# Fitting a nanobody to a transcobalamin-like domain

A methionine in one of the target's loops sits at the heart of this binding site, with several nanobody side chains gathered around it. The target is a transcobalamin-like C-terminal domain-containing protein from Bacilli, and the binder is a 112-residue nanobody.

Target sequence: MKKWLFLMSASATLVACGTEATETAESINQANDLIEVTINVAVDGETIEDGSITSNVEEDAVLFDVMEASFDVEDEDGFITAINGYEQDEDANKYWLFDLNGEMAPVGAQDLELSDGDVVDFNLEELE

Starting nanobody: EVQLVESGGGLVQAGGSLRLSCVASGIELNKYFMAWYRQPPGNERDWVATINRDETKYADSVKGRFTVSRDNAKNTLYLQMNSLEPEDTATYYCWDMIRNIWGQGTLVTVSS

Folding the sequences together gives this model.
């Protein structure tokens, strides 16, 4: 965590009713030093309300910092324990896991540096 | 008390091998995400290897030389380290990535 993450997000201007599936991110004047990332958040395989975003962030942004800027995240020293009020449940053996580009993530969110076009899928799921 | 305990560190000559063990006590070794990290003297903790079920990933600096494995019957995660180099000198930690539990570490010193 030696980098200062400077998240170049536009103010989250939720414009107009309902389903703004198209994004304010395209109205941002993109510099060559911004990357585009997609984050999807699901519970038991179903995308939550406001759980899918496309964001323009600084080159080499760390996933944890992007999550903290984009969602209501609770953590223990960078270990995510809740997203948008959906908490892990040890008694139910349910935990937040994520994939990077459809594959197992090699590191935790606090250590994952993002690249342009990355797709991150978080899911709160019961482990076998 | 729930804890992870690493062992198997020590002094070894360059080119040698060591096998580290990480034993879970007070809890079963998780069958999913477990990792090895290392902290070289005076430096930050670096990722080494991760295992999830049967899938493994390695840092480029150790790929082909180190192997992570686990034996659930023995409640133990292993790191087999071959072709050791002085740059591998570090305290090695295991991490339960599901429960966010770290071991206390075992020191590996690789001499020229």
């Amino acid at each position: 965590m030696k980098k200062w993450l400077f998240l170049m997000s536009a103010s989250a201007t939720l414009v107009a009713c309902g389903t703004e599936a198209t994004e304010t991110a395209e109205s941002i004047n993109q510099a060559n030093d911004l990357i585009e990332v997609t984050i999807n958040v699901a519970v038991d395989g179903e995308t939550i309300e406001d759980g899918s975003i496309t964001s323009n962030v600084e080159e080499d942004a760390v996933l944890f910092d992007v999550m903290e800027a984009s969602f209501d995240v609770e953590d223990e020293d960078g270990f995510i324990t809740a997203i948008n009020g959906y908490e892990q449940d040890e008694d139910a053996n349910k935990y937040w896991l994520f994939d990077l580009n459809g594959e197992m993530a090699p590191v935790g969110a606090q250590d994952l540096e993002l690249s342009d076009g990355d797709v991150v899928d978080f899911n709160l799921e019961e482990l076998e | 008390e729930v804890q992870l305990v690493e062992s198997g560190g020590g002094l070894v000559q360059a080119g040698g091998s060591l096998r580290l063990s990480c034993v879970a006590s007070g809890i079963e070794l998780n069958k999913y995400f477990m990792a090895w990290y290392r902290q070289p003297p005076g430096n930050e903790r670096d990722w080494v290897a991760t295992i999830n079920r049967d899938e493994t990933k390695y840092a480029d600096s150790v790929k082909g030389r180190f192997t992570v494995s686990r034996d659930n019957a023995k409640n133990t995660l292993y790191l087999q380290m071959n072709s050791l180099e002085p740059e591998d000198t570090a305290t090695y930690y295991c991490w339960d990535m599901i429960r966010n539990i770290w071991g206390q570490g075992t020191l590996v010193t690789v001499s020229s």

All structures and binding effects here are computed, not measured. Numbering runs sequentially along each chain, without an antibody scheme.

That methionine is M104, initially surrounded by the binder's F33, T50, N52, E55 and K57. The binder's three variable loops, CDR1 to CDR3, all reach the target, as does its framework.

## 1. N52S/N100S

If built, would N52S/N100S outbind the starting design? Probably not; it is predicted to fall far short.

Binder N52 in CDR2 rests against target M104, and N100 in CDR3 against target F79. With two serines, the nanobody finds no reliable placement. Serine may be too short for those contacts, though either edit could be responsible.

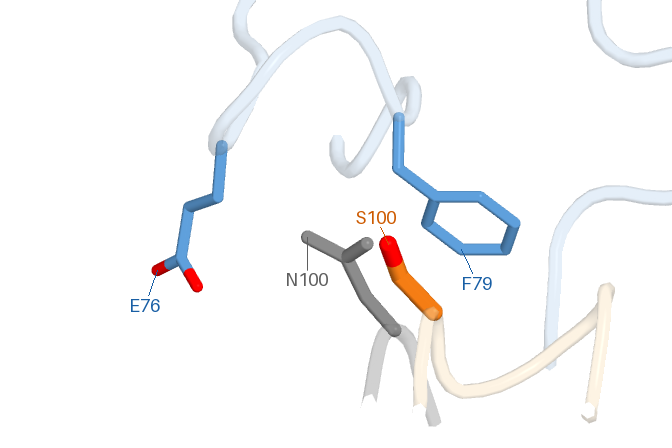
N100S near target E76 and F79, with the old side chain gray, the new one orange and target residues blue. Dashes in these pictures mark polar contacts in a single prediction; the text goes by what most predictions agree on, which may be fewer bonds.

## 2. F33I/N100D

Does F33I/N100D help or hurt binding? It hurts badly, according to the prediction.

In CDR1, the binder gives up the ring that lies against target M104, while position 100 brings a negative charge toward target F79. Either could plausibly upset a nonpolar contact, but no dependable complex emerges to show which. The starting design stays.

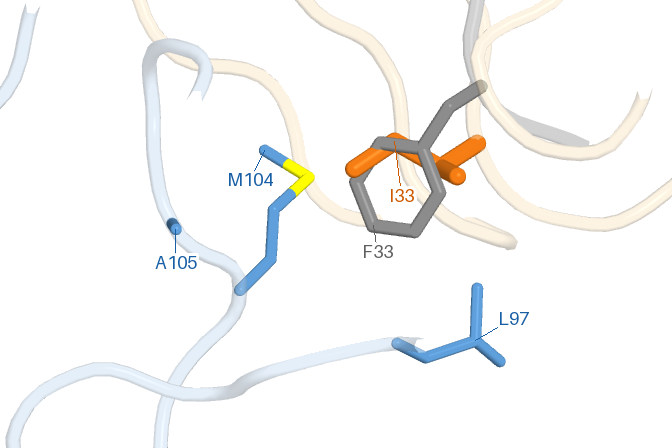
F33I beside target L97, M104 and A105.

## 3. F33Y/I98L

Where does F33Y/I98L rank against the starting design? Far above it in predicted binding.

Binder Y33 still meets target M104, adds target L97 and hydrogen-bonds to the backbone of target A105, as tyrosine's hydroxyl allows. In CDR3, L98 keeps isoleucine's contacts with target Y95 and L127 and also reaches L97. Binder K57 loses its bond to the M104 backbone.

Covering target L97 from two loops may explain the gain, along with the new bond. Both edits carry forward.

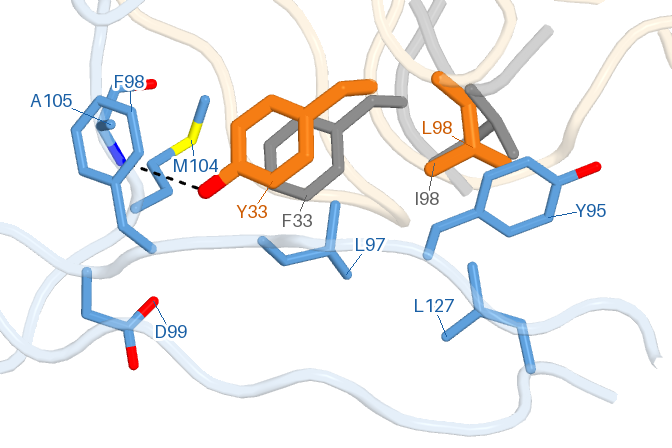
F33Y and I98L with target Y95, L97, M104, A105 and L127.

## 4. Y33H/K57L

Does Y33H/K57L raise binding over the best design so far? It doesn't; predicted binding drops.

Binder H33 still touches target L97 and M104 but misses the A105 bond. In CDR2, L57 keeps only target P106, giving up lysine's salt bridge to E103 and its contact with M104. The nanobody shifts, and its Y32 and T50 lose contacts too. The missing polar links may have held it in register.

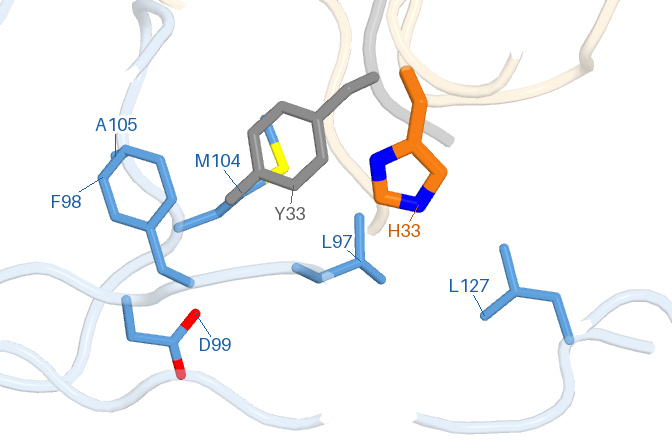
Y33H among target L97, D99, M104 and A105.

## 5. Y33R/R53G

Does Y33R/R53G hold the target more tightly? Seemingly yes; its modelled grip improves.

Binder R33 keeps the contacts with target L97 and M104, trades the A105 backbone bond for one to target F98, and forms a salt bridge with target D99. Arginine appears to suit this spot, with a long stem for the greasy residues and a positive tip for the acid.

In CDR2, R53 initially paired with target E128, but by now it has no stable partner, and neither does glycine. Binder Y32 gains contact with E128, and K57 regains its backbone bond. Both edits are kept.

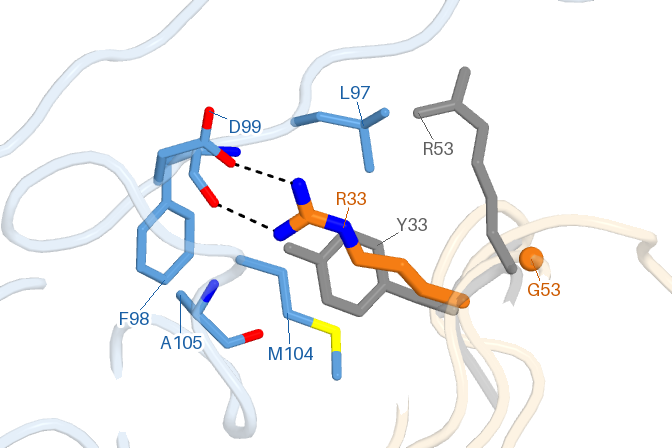
Y33R and R53G with target L97, F98, D99 and M104.

## 6. N30D/N52R

Would N30D/N52R, once made, beat the best design so far? Probably not; it is expected to bind far less well.

Position 30 in CDR1 makes no lasting target contact either way. Binder R52 stays against target M104 and joins R33 in pairing with target D99. New backbone bonds appear, but R33 lets go of target L97 and F98, and binder Y32 eases off target E128. The two arginines may be competing for one acid.

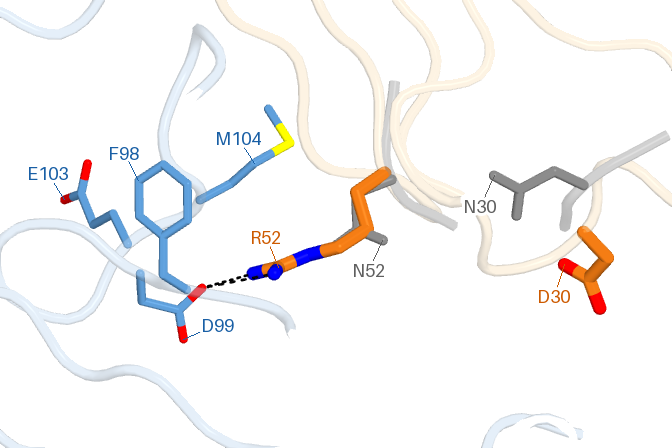
N30D and N52R with target F98, D99, E103 and M104.

## 7. L29F/N52R

Is L29F/N52R a help or a hindrance? A hindrance, with weaker predicted binding.

Position 29 in CDR1 has no regular target partner before or after. Binder R52 again pairs with target D99. Binder R33 gains other contacts but again loses target L97, and Y32 loses its hold on target E128. The repeat suggests that arginine at 52 disturbs its neighbors more than its salt bridge is worth.

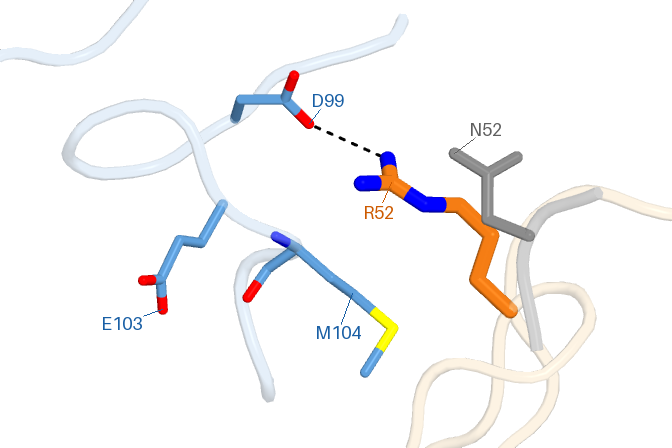
N52R beside target D99, E103 and M104.

## 8. E28S/L29F

How does E28S/L29F rank against the best design so far? About level in computed binding.

Neither CDR1 position engages the target consistently, with old or new side chains, which probably explains the tolerance. Binder R33 adds a bond to the target's A105 backbone without evident benefit. The edits are not kept.

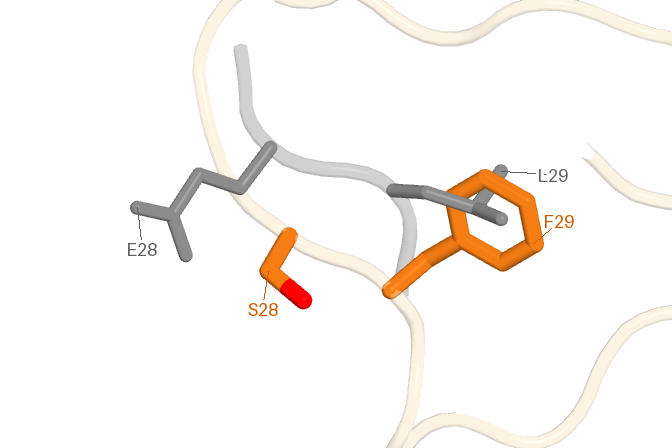
E28S and L29F, with no target residue near enough to draw.

## 9. L29F/R33Y

Does L29F/R33Y strengthen binding? No, it is predicted to weaken it sharply.

Binder Y33 touches target L97 and M104 and bonds to A105, but lacks arginine's links to target F98 and D99. Binder F29 still has no settled contact and seemed harmless in design 8, so losing the arginine is the likelier cause.

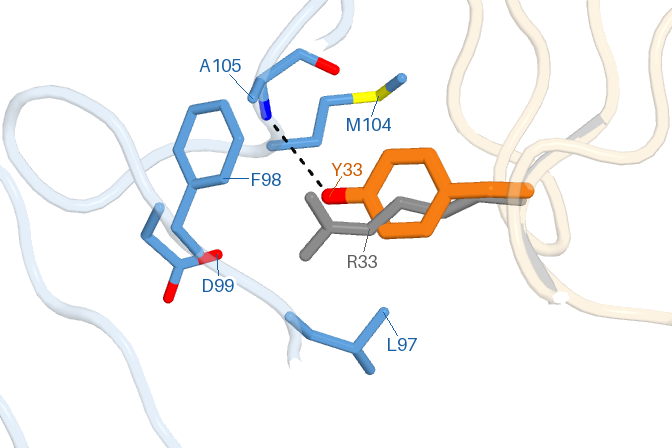
R33Y among target L97, F98, D99, M104 and A105.

## 10. M97F/L98Y

Does M97F/L98Y grip the target more firmly? It seems so; predicted binding improves.

In CDR3, M97 touches only target V107, whereas F97 spans target L97, P106 and V107. Binder Y98 keeps leucine's partners, target Y95, L97 and L127. Binder R33 adds a bond to the target's A105 backbone, and R99 gains one to target Y95.

Broad rings probably fill this hydrophobic patch better, though their separate shares are unknown. Both join the best design so far.

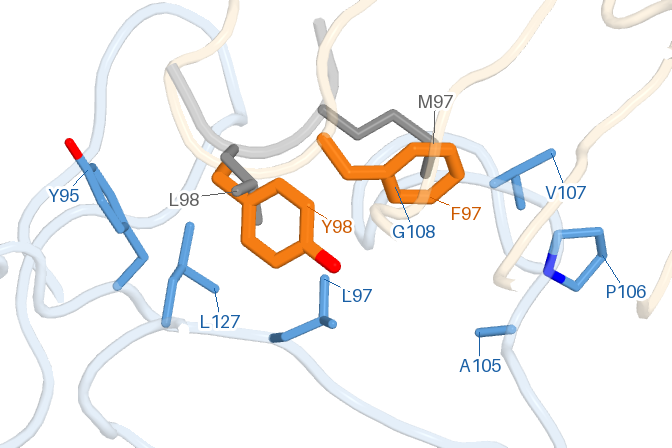
M97F and L98Y with target Y95, L97, P106, V107 and L127.

## 11. Y32V/T50Y

If Y32V/T50Y were built, would it bind better? Probably not; the prediction puts it far behind.

Binder Y32 in CDR1 lies against target L127 and bonds to the E128 backbone. T50 in CDR2 nestles against target M104 and P106, bonding to the latter's backbone. The variant has no convincing placement. Tyrosine may be too bulky at 50, valine too small at 32, or both.

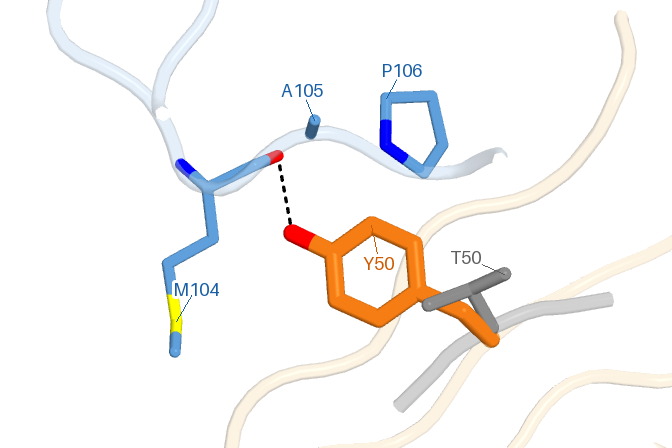
T50Y beside target M104, A105 and P106.

## 12. R33H/Y98L

Does R33H/Y98L hurt or help? It hurts predicted binding greatly.

Histidine is shorter than arginine and mostly neutral, so it is unlikely to preserve the salt bridge to target D99. Leucine removes the ring beside target Y95, L97 and L127. Without a trustworthy complex, these explanations remain inferences.

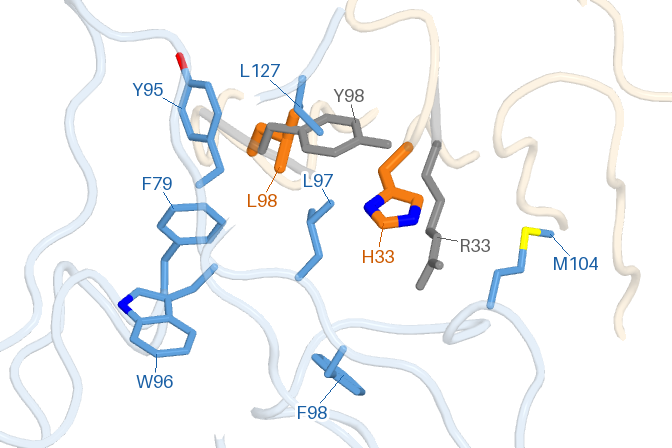
R33H and Y98L with target Y95, L97, F98, M104 and L127.

## 13. E55V/F97V

Where does E55V/F97V stand against the best design so far? Far below it in modelled binding.

Binder E55 in CDR2 touches target M104 but sits near the like-charged target E103, so removing its charge could bring relief. Valine at 97, however, probably cannot span target L97, P106 and V107. No clear binding arrangement emerges, and the two effects cannot be separated.

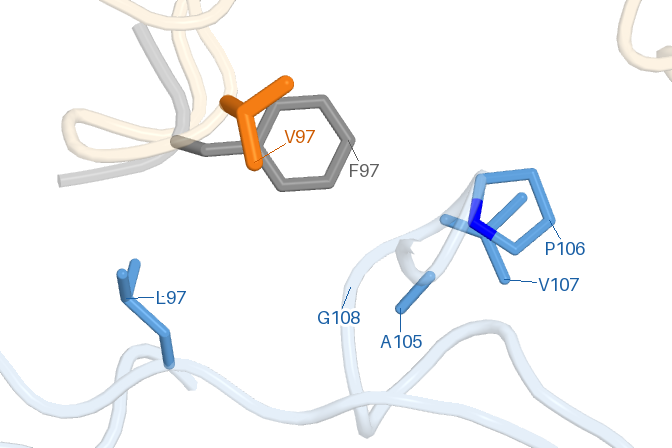
F97V near target L97, P106 and V107.

## 14. R33V/R99S

Does R33V/R99S increase binding? It doesn't; computed binding falls steeply.

Valine cannot reproduce R33's polar links to target F98, D99 and A105. In CDR3, serine may be too short to touch and bond to target Y95 as R99 does. The variant cannot be placed with confidence, and either loss could matter.

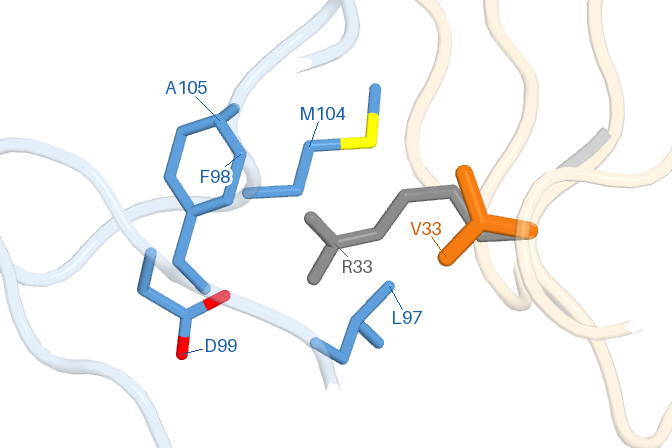
R33V, overlaid on the earlier design's pose, with target L97, F98, D99, M104 and A105.

## 15. Y32P/Y98L

Does Y32P/Y98L hold on more tightly? Seemingly not; its predicted grip loosens greatly.

Binder P32 loses tyrosine's contacts with target L127 and E128, and proline may also distort CDR1. Binder L98 retains target Y95, L97 and L127. The contacts point toward position 32, though the smaller side chain at 98 may contribute.

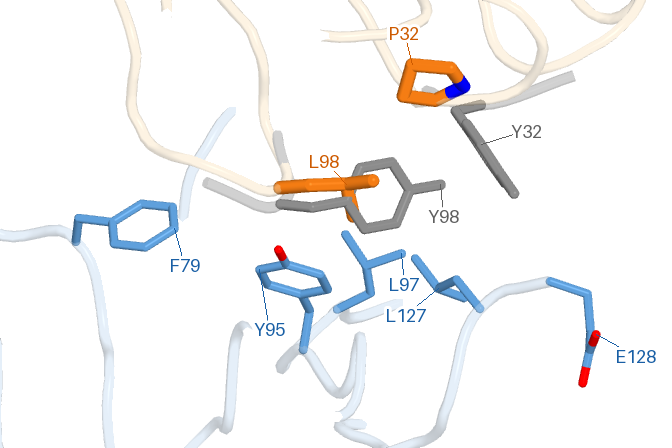
Y32P and Y98L with target Y95, L97, L127 and E128.

## 16. Y98F/N100E

Would a Y98F/N100E nanobody beat the best design so far? Probably not; it is predicted to bind far more weakly.

The binder loses a hydroxyl from the ring beside target Y95, L97 and L127, and gains a negative charge where N100 meets target F79. An acid may be unwelcome by that aromatic surface, but there is no reliable complex to confirm it.

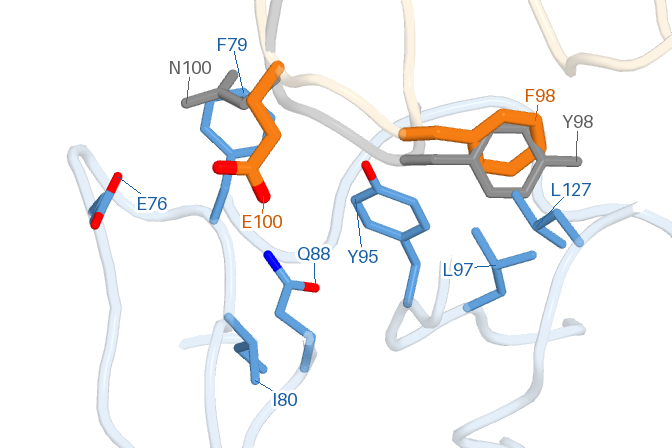
Y98F and N100E with target E76, F79, Y95, L97 and L127.

## What this target wants

Design 10 is the best overall, with a confidently modelled interface and far better predicted binding than the start. It carries F33R/R53G/M97F/I98Y.

Its sequence: EVQLVESGGGLVQAGGSLRLSCVASGIELNKYRMAWYRQPPGNERDWVATINGDETKYADSVKGRFTVSRDNAKNTLYLQMNSLEPEDTATYYCWDFYRNIWGQGTLVTVSS

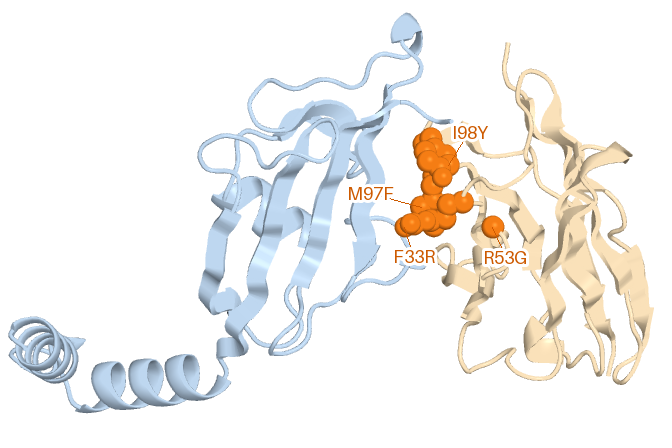
The final complex, with the target pale blue, the binder pale orange and side chains that differ from the start as orange spheres.

The predictions favor arginine at binder position 33, lying across target L97 and M104 while reaching D99 and nearby backbone. They also favor an aromatic pair at binder 97 and 98, covering target Y95, L97, P106, V107 and L127.

Around that core, the favored binder keeps tyrosine at 32, compact polar residues at 50, 52 and 100, lysine at 57 for target E103, and arginine at 99 for target Y95. That evidence is less direct, because the edits came in pairs. Binder Y37, W47 and W95 also touch the target but are untested, while 28 and 29 appear tolerant.

The predictions argue against a second arginine at 52 and, more tentatively, against bulk at 50, acids at 100, or smaller side chains at 32, 33, 97 and 98.